Q: The target is a PapC-like C-terminal domain-containing protein from Betaproteobacteria.

Target sequence: MPFTLQQADRKPVPFGANVKDAQTGKQLGIADPNGNAFVLLNQEQGTLVVKWKEGQCRAPYALHAAEAGRNYQRQTLRCK

Starting nanobody, numbered sequentially like the target: QVQLVESGGGLVQPGGRLRLSCAASGFTFSSYTVQWYRQSPGTERELVAAITSSGDRTDYGDSVKGRFTISRDNAKTTVYLEMNSLKPEDTATYYCSATDPYRQYWGRGTQVTVSS

Co-folded model of the target and the binder:
């Protein structure tokens, strides 16, 4: 899933921030300089924890059925 | 079809230098941002460096700033990672990746080993 991860002030999450599953702690993706991450998901909803050197935030997500397929669109998530 | 092929990895002594290449084919390379990642067995994957599609902006992870330089040559459809002052902790498989807003392509990786 292509997500754009934005902090509460709409700034992107930092370069290299680890995107983890909130429940298992597993690394699911890594944020690029613009806060973009391709995240590997096996469920249609949940919460990501995004961690970097100086902090972290939580980003809930919910996929539409069409976005679970091969033809998906980038979603913006608020990470707070 | 779409291919990213890393090369230039190898065994090098601490303080040494290597230059990695990522040769791309099968897509409009000049429209894609390129990243280098690395991963050692038993560790999480780490974003090492990134370069914009035009090459006008580069970004680096803290552990490699000042030692590594990412660059690209859109005419040769190739991205480079110049690695200087190599340390044992730089030992990893290095992967290039190319992304646009919708897609991400991966290379198969090249091994870099820094050891006495």
């Amino acid at each position: 899933m292509p997500f754009t991860l934005q902090q509460a002030d709409r700034k992107p999450v930092p370069f290299g921030a680890n995107v983890k599953d909130a429940q298992t702690g597993k690394q699911l993706g890594i944020a690029d300089p613009n806060g973009n991450a391709f995240v590997l998901l096996n469920q249609e909803q949940g919460t990501l924890v995004v961690k970097w050197k100086e902090g972290q935030c939580r980003a809930p997500y919910a996929l539409h059925a069409a976005e679970a397929g091969r033809n998906y669109q980038r979603q913006t998530l608020r990470c707070k | 079809q779409v291919q990213l092929v890393e090369s230039g990895g190898g065994l090098v002594q601490p303080g040494g230098r290597l230059r990695l290449s990522c040769a791309a084919s099968g897509f409009t390379f000049s429209s894609y941002t390129v990243q280098w990642y690395r991963q050692s067995p038993g560790t999480e994957r780490e974003l090492v460096a990134a370069i914009t599609s035009s090459g006008d902006r580069t970004d680096y992870g803290d552990s490699v700033k000042g030692r590594f330089t990412i660059s690209r040559d859109n005419a040769k459809t190739t991205v480079y990672l110049e690695m200087n002052s190599l340390k044992p902790e730089d030992t990893a498989t290095y992967y290039c990746s190319a992304t646009d807003p919708y897609r991400q392509y991966w290379g198969r990786g090249t091994q870099v080993t820094v050891s006495s």

A: Every structure here, and every gain, loss or lack of change, is a computed estimate rather than a measurement.

Q: What do the binder mutations S31Y and Y102N do together?

A: Predicted affinity falls sharply, so the starting design remains the running best. Binder S31, in CDR1, has no consistent contact with the target, and Y102, in CDR3, only grazes target F38 and Y72. The variant cannot be placed reliably on the target, and those sparse contacts don't explain the loss.

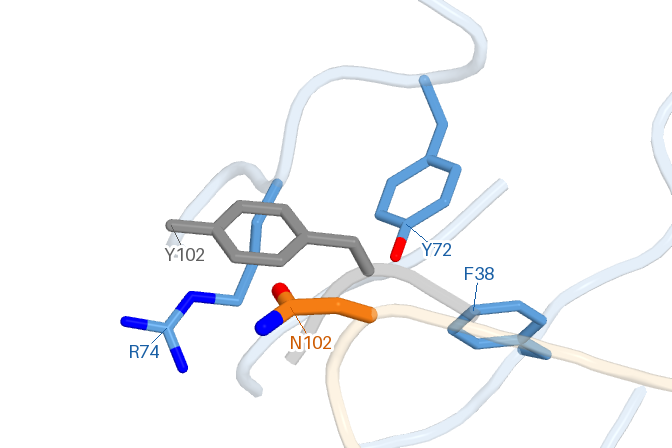
Binder mutation Y102N is shown with the old side chain in gray, the new one in orange, and target F38, Y72 and R74 in blue. These views use one predicted model apiece and draw its polar contacts as dashes; some don't hold up in repeat predictions, and the text doesn't count them.

Q: How about P101Y with Y102F?

A: That design ranks worse and is set aside. In CDR3, binder P101 makes a backbone hydrogen bond to target R74. Replacing proline may loosen the loop that presents this bond, but the new binding geometry is uncertain, and position 102 loses its hydroxyl at the same time.

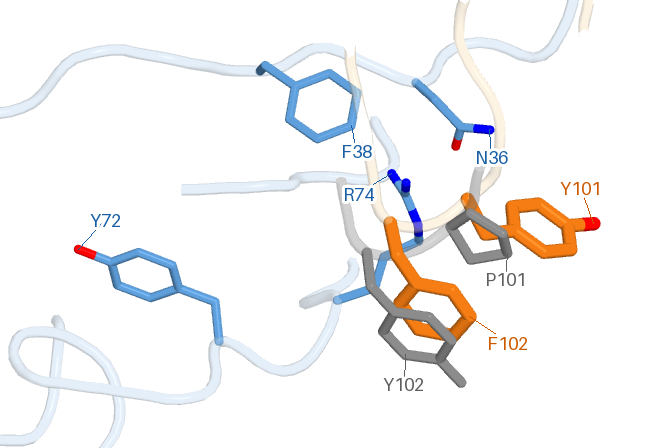
Binder mutations P101Y and Y102F are shown with target N36, F38, Y72 and R74.

Q: And R103G with Q104M, further along CDR3?

A: The pair underperforms badly in silico. Binder Q104 originally rests against target F38, which binder R103 just brushes. Glycine could make the loop too flexible, or methionine could fit poorly beside the ring, but there is no dependable model of the new complex.

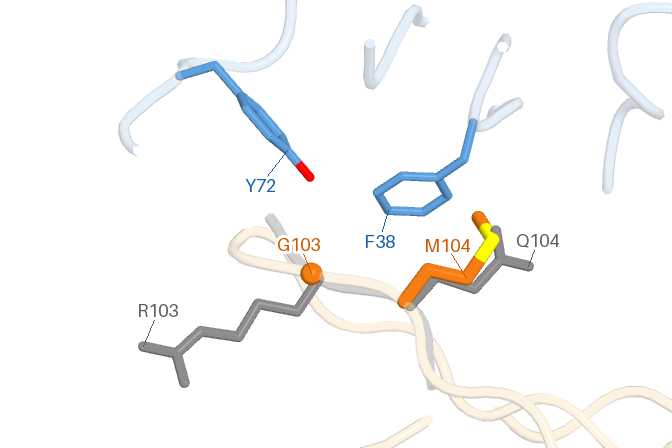
Binder mutations R103G and Q104M are overlaid on the earlier design's pose beside target F38 and Y72.

Q: What happens with D59F in CDR2?

A: Predicted affinity is about unchanged, and the mutation is not kept. Phenylalanine lies against target F15 and P33 as the aspartate does, and binder A50 gains a contact with target F15. An aromatic ring is chemically suited to this nonpolar patch, yet it brings no evident advantage.

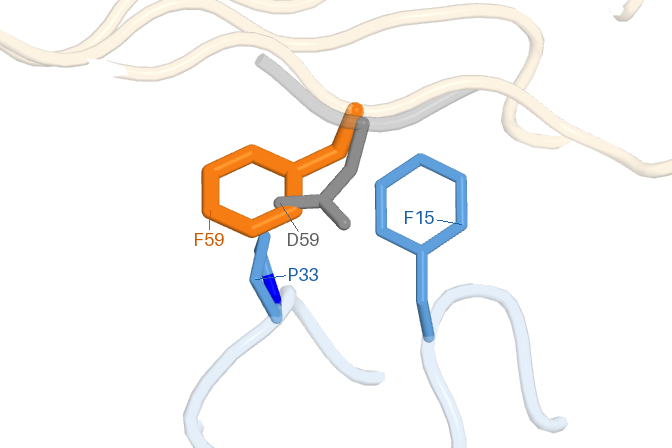
Binder mutation D59F is shown with target F15 and P33.

Q: How does P101L with R103N fare?

A: It ranks far worse than the running best. The binder loses both the proline whose backbone bonds to target R74 and the arginine near target F38, and its placement becomes unclear. An altered CDR3 shape is plausible, though neither mutation can be blamed individually.

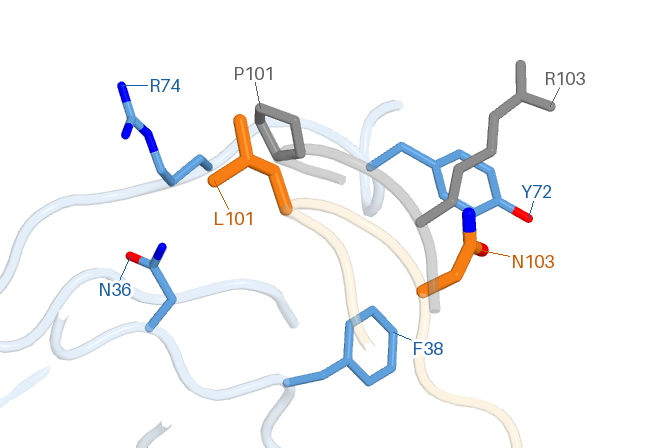
Binder mutations P101L and R103N appear with target N36, F38, Y72 and R74.

Q: What about Y102E alone?

A: Predicted affinity drops steeply. The tyrosine only skims target F38 and Y72, yet glutamate leaves no trustworthy binding arrangement. Negative charge or reduced bulk may be unwelcome here. A position can evidently matter more than its contacts suggest.

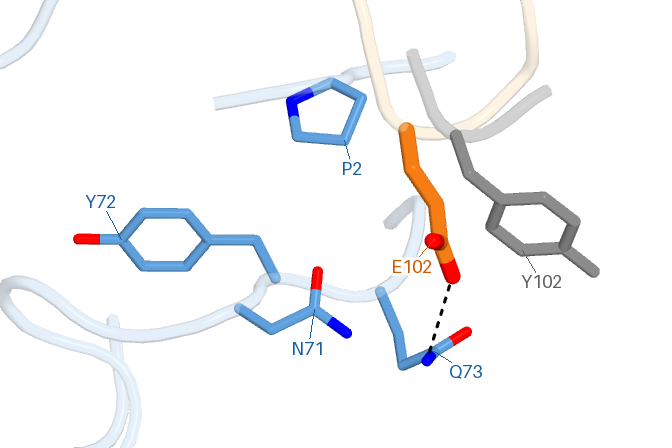
Binder mutation Y102E is shown with target P2, N71, Y72 and Q73.

Q: What comes of combining R57Q and Q104V?

A: This design underperforms by a wide margin in silico. Binder R57, in CDR2, lightly touches target P33 and N34, while binder Q104 leans on target F38. A short, branched valine might not reach that ring, but the new contacts are unresolved and R57Q could also contribute.

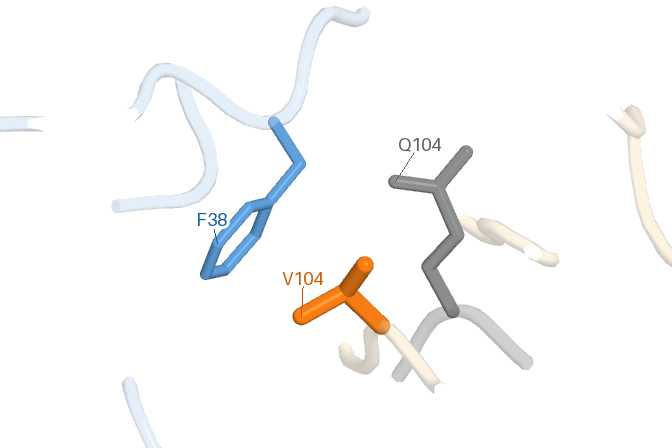
Binder mutation Q104V is shown beside target F38.

Q: And D59S?

A: It ranks far worse, leaving the starting design as the running best. With serine, the binder has no well-defined position on the target. Since aspartate and phenylalanine both reach target F15 and P33, serine may be too small to cover that patch.

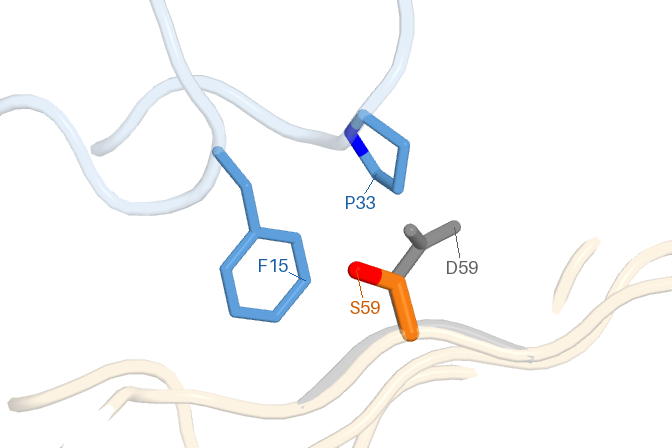
Binder mutation D59S is overlaid on the earlier design's pose with target F15 and P33.

Q: What does T99M do in CDR3?

A: Predicted affinity rises, and this design becomes the running best. Threonine contacts target F38, whereas methionine lies against both F38 and D32 of the target. Its longer, flexible side chain probably fills that space better, enough to offset a lost contact between binder framework residue L47 and target I30.

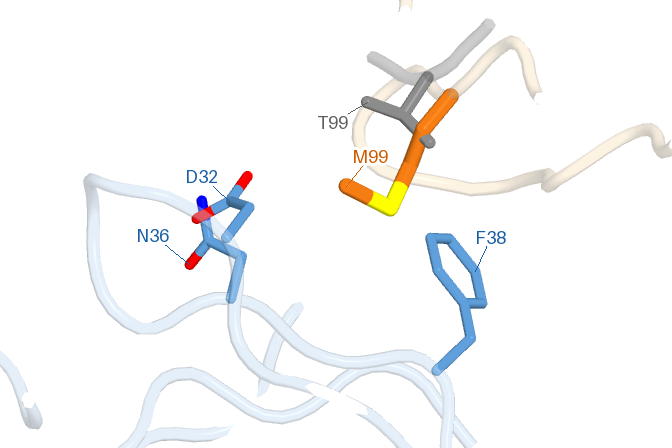
Binder mutation T99M is shown with target D32, N36 and F38.

Q: With M99 carried forward, how does D59K compare?

A: It underperforms in silico, so binder D59 stays. Lysine still meets target F15 and P33, so the contacts don't account for the decline. Because uncharged phenylalanine is tolerated on the starting design, the added positive charge is a likelier cause than the missing negative one.

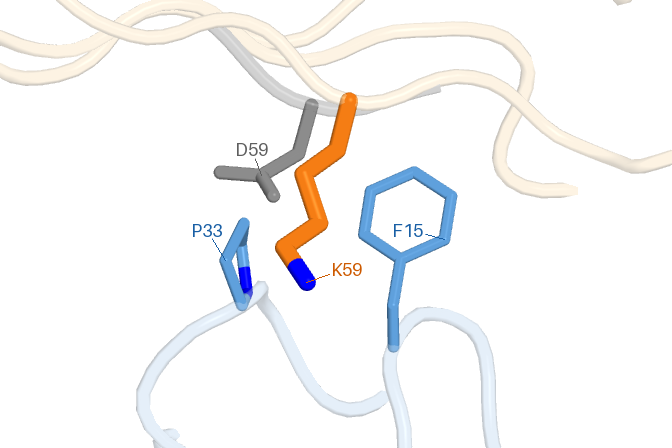
Binder mutation D59K appears with target F15 and P33.

Q: What about A50W together with R103L?

A: This design strongly outperforms the running best in silico and replaces it. In CDR2, tryptophan contacts target P33 as alanine does, but offers a broad aromatic face, a common partner for proline rings. Binder L103, like the arginine before it, only grazes target F38. That points toward the tryptophan, although this comparison cannot separate the two mutations.

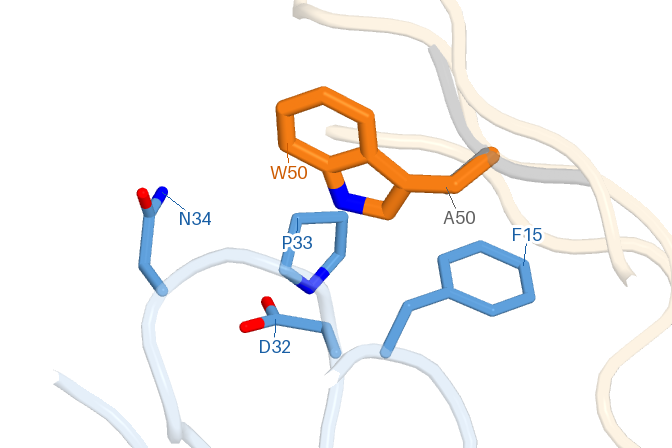
Binder mutation A50W is shown with target F15, D32, P33 and N34.

Q: The binder now carries W50, M99 and L103. What does W50V do?

A: Predicted affinity falls a long way. The tryptophan's contact with target P33 gives way to a complex that cannot be modelled with confidence. This single mutation shows that W50 matters to the prediction, probably because a small hydrophobic side chain cannot supply the same surface.

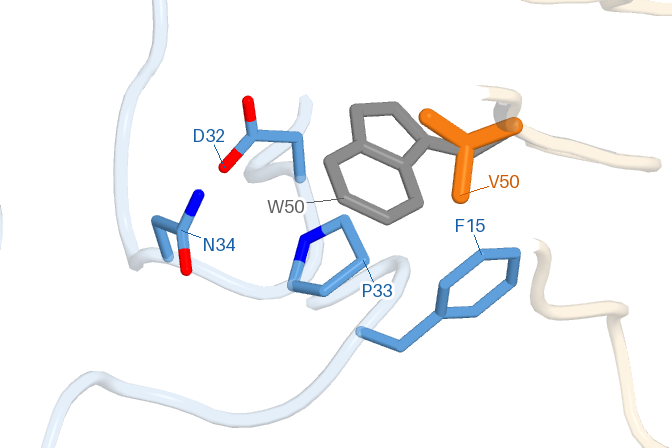
Binder mutation W50V is overlaid on the earlier design's pose with target F15, D32, P33 and N34.

Q: How do R57Y and Y102V do as a pair?

A: They rank much worse and are dropped. In the running best, binder R57 brushes target N34, and binder Y102 brushes target F38 and Y72. The variant's contacts are uncertain. Lost bulk at 102 would fit the glutamate result, but R57Y may share responsibility.

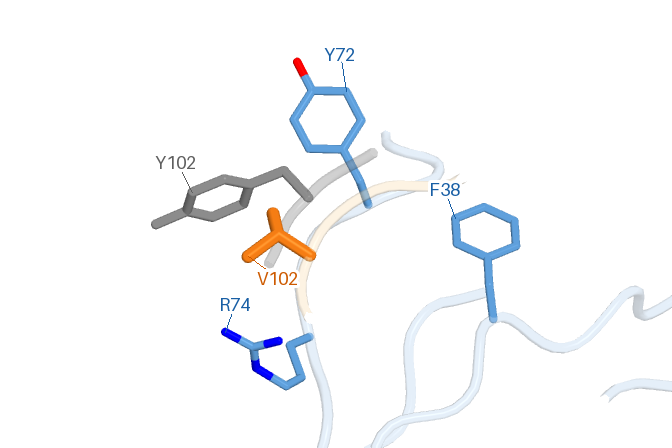
Binder mutation Y102V is shown with target F38, Y72 and R74.

Q: And L103F?

A: The ranking is essentially level, so binder L103 stays. Leucine makes only glancing contact with target F38, while phenylalanine settles against target Y72. Aromatic rings often pair well, but this added contact yields no clear predicted gain.

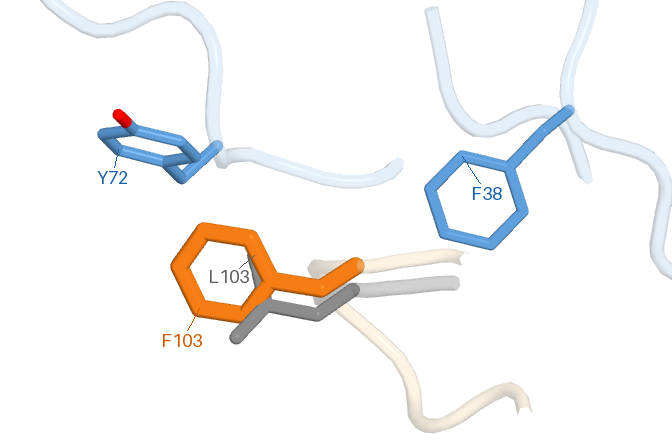
Binder mutation L103F appears with target F38 and Y72.

Q: What is the effect of Y102R?

A: Predicted affinity holds roughly steady, and the running best keeps its tyrosine. Arginine skims target F38 and Q73, where tyrosine skims target F38 and Y72. An aromatic ring thus seems unnecessary in this design, and a large side chain with a polar, nonacidic tip may be enough.

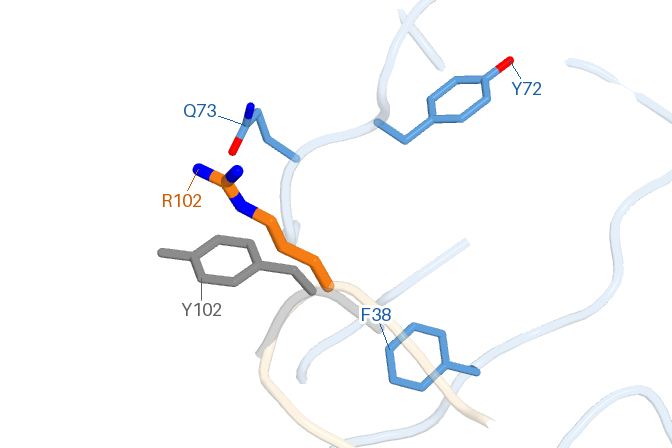
Binder mutation Y102R is shown with target F38, Y72 and Q73.

Q: What about W50A with P101G?

A: That combination underperforms heavily in silico, with no reliable binding geometry. It removes the large ring against target P33, along with a proline that now only lightly touches target P2, F38 and R74. Given the W50V result, losing tryptophan could be sufficient, though glycine may also slacken CDR3.

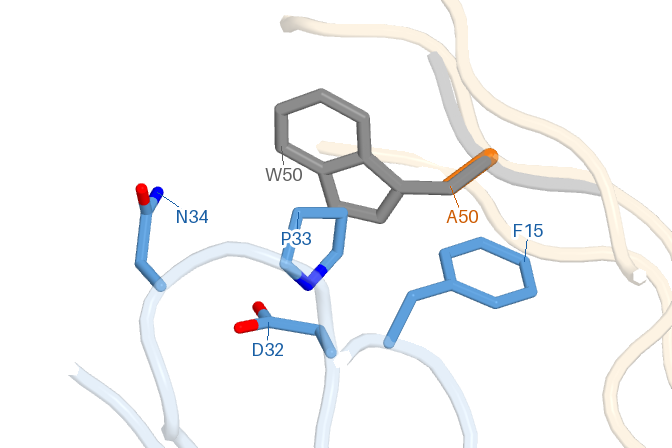
Binder mutation W50A is overlaid on the earlier design's pose with target F15, D32, P33 and N34.

Q: How does L103P compare?

A: It ranks worse and is not kept. Leucine's faint touch on target F38 disappears, and proline finds no lasting contact. Binder Y102 now rests against target P2 and F38, while binder M99 loses target F38. Proline's constrained backbone seems to rearrange CDR3, trading a useful contact for less useful ones.

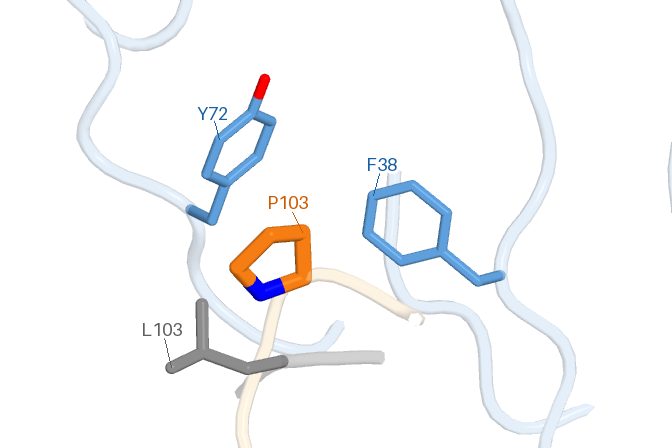
Binder mutation L103P is shown with target F38 and Y72.

Q: Which design is best overall?

A: The one carrying A50W, T99M and R103L. It ranks far better than the start, and its interface is predicted with confidence.

Its sequence is: QVQLVESGGGLVQPGGRLRLSCAASGFTFSSYTVQWYRQSPGTERELVAWITSSGDRTDYGDSVKGRFTISRDNAKTTVYLEMNSLKPEDTATYYCSAMDPYLQYWGRGTQVTVSS

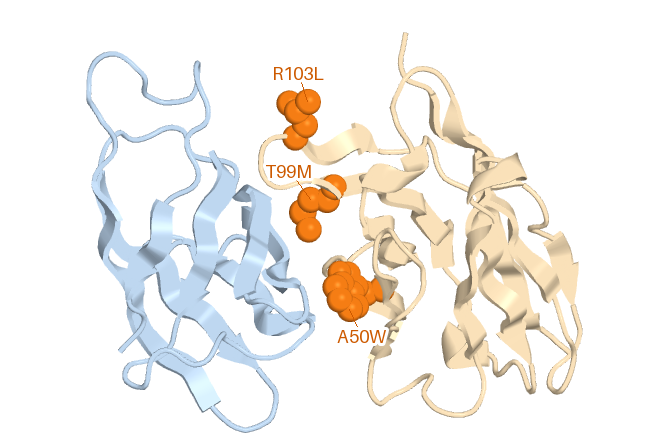
The whole final complex is shown with the target in pale blue, the binder in pale orange and the side chains that differ from the start as orange spheres.

Q: What does this target want from a binder?

A: The predictions favor an interface shared among the framework, CDR2 and CDR3. In the binder's framework, E44 forms a salt bridge with target K20, R45 makes a backbone hydrogen bond to target Q27, Y37 and R45 lie against target I30, and L47 covers target F15 and G16. These positions are never mutated, so their alternatives are unknown.

In the binder's loops, the predictions favor a large aromatic at 50 against target P33 and a long, flexible, nonpolar side chain at 99 across target D32 and F38. Position 59 accepts aspartate or phenylalanine against target F15 and P33, position 102 accepts tyrosine or arginine, and position 103 accepts leucine or phenylalanine. Binder Q104, which contacts target F38, is sensible to retain along with binder R57 and P101, though the evidence for all three comes only from paired mutations.

The choices to avoid, by these predictions, are a small side chain at 50, serine or lysine at 59, glutamate at 102 and proline at 103.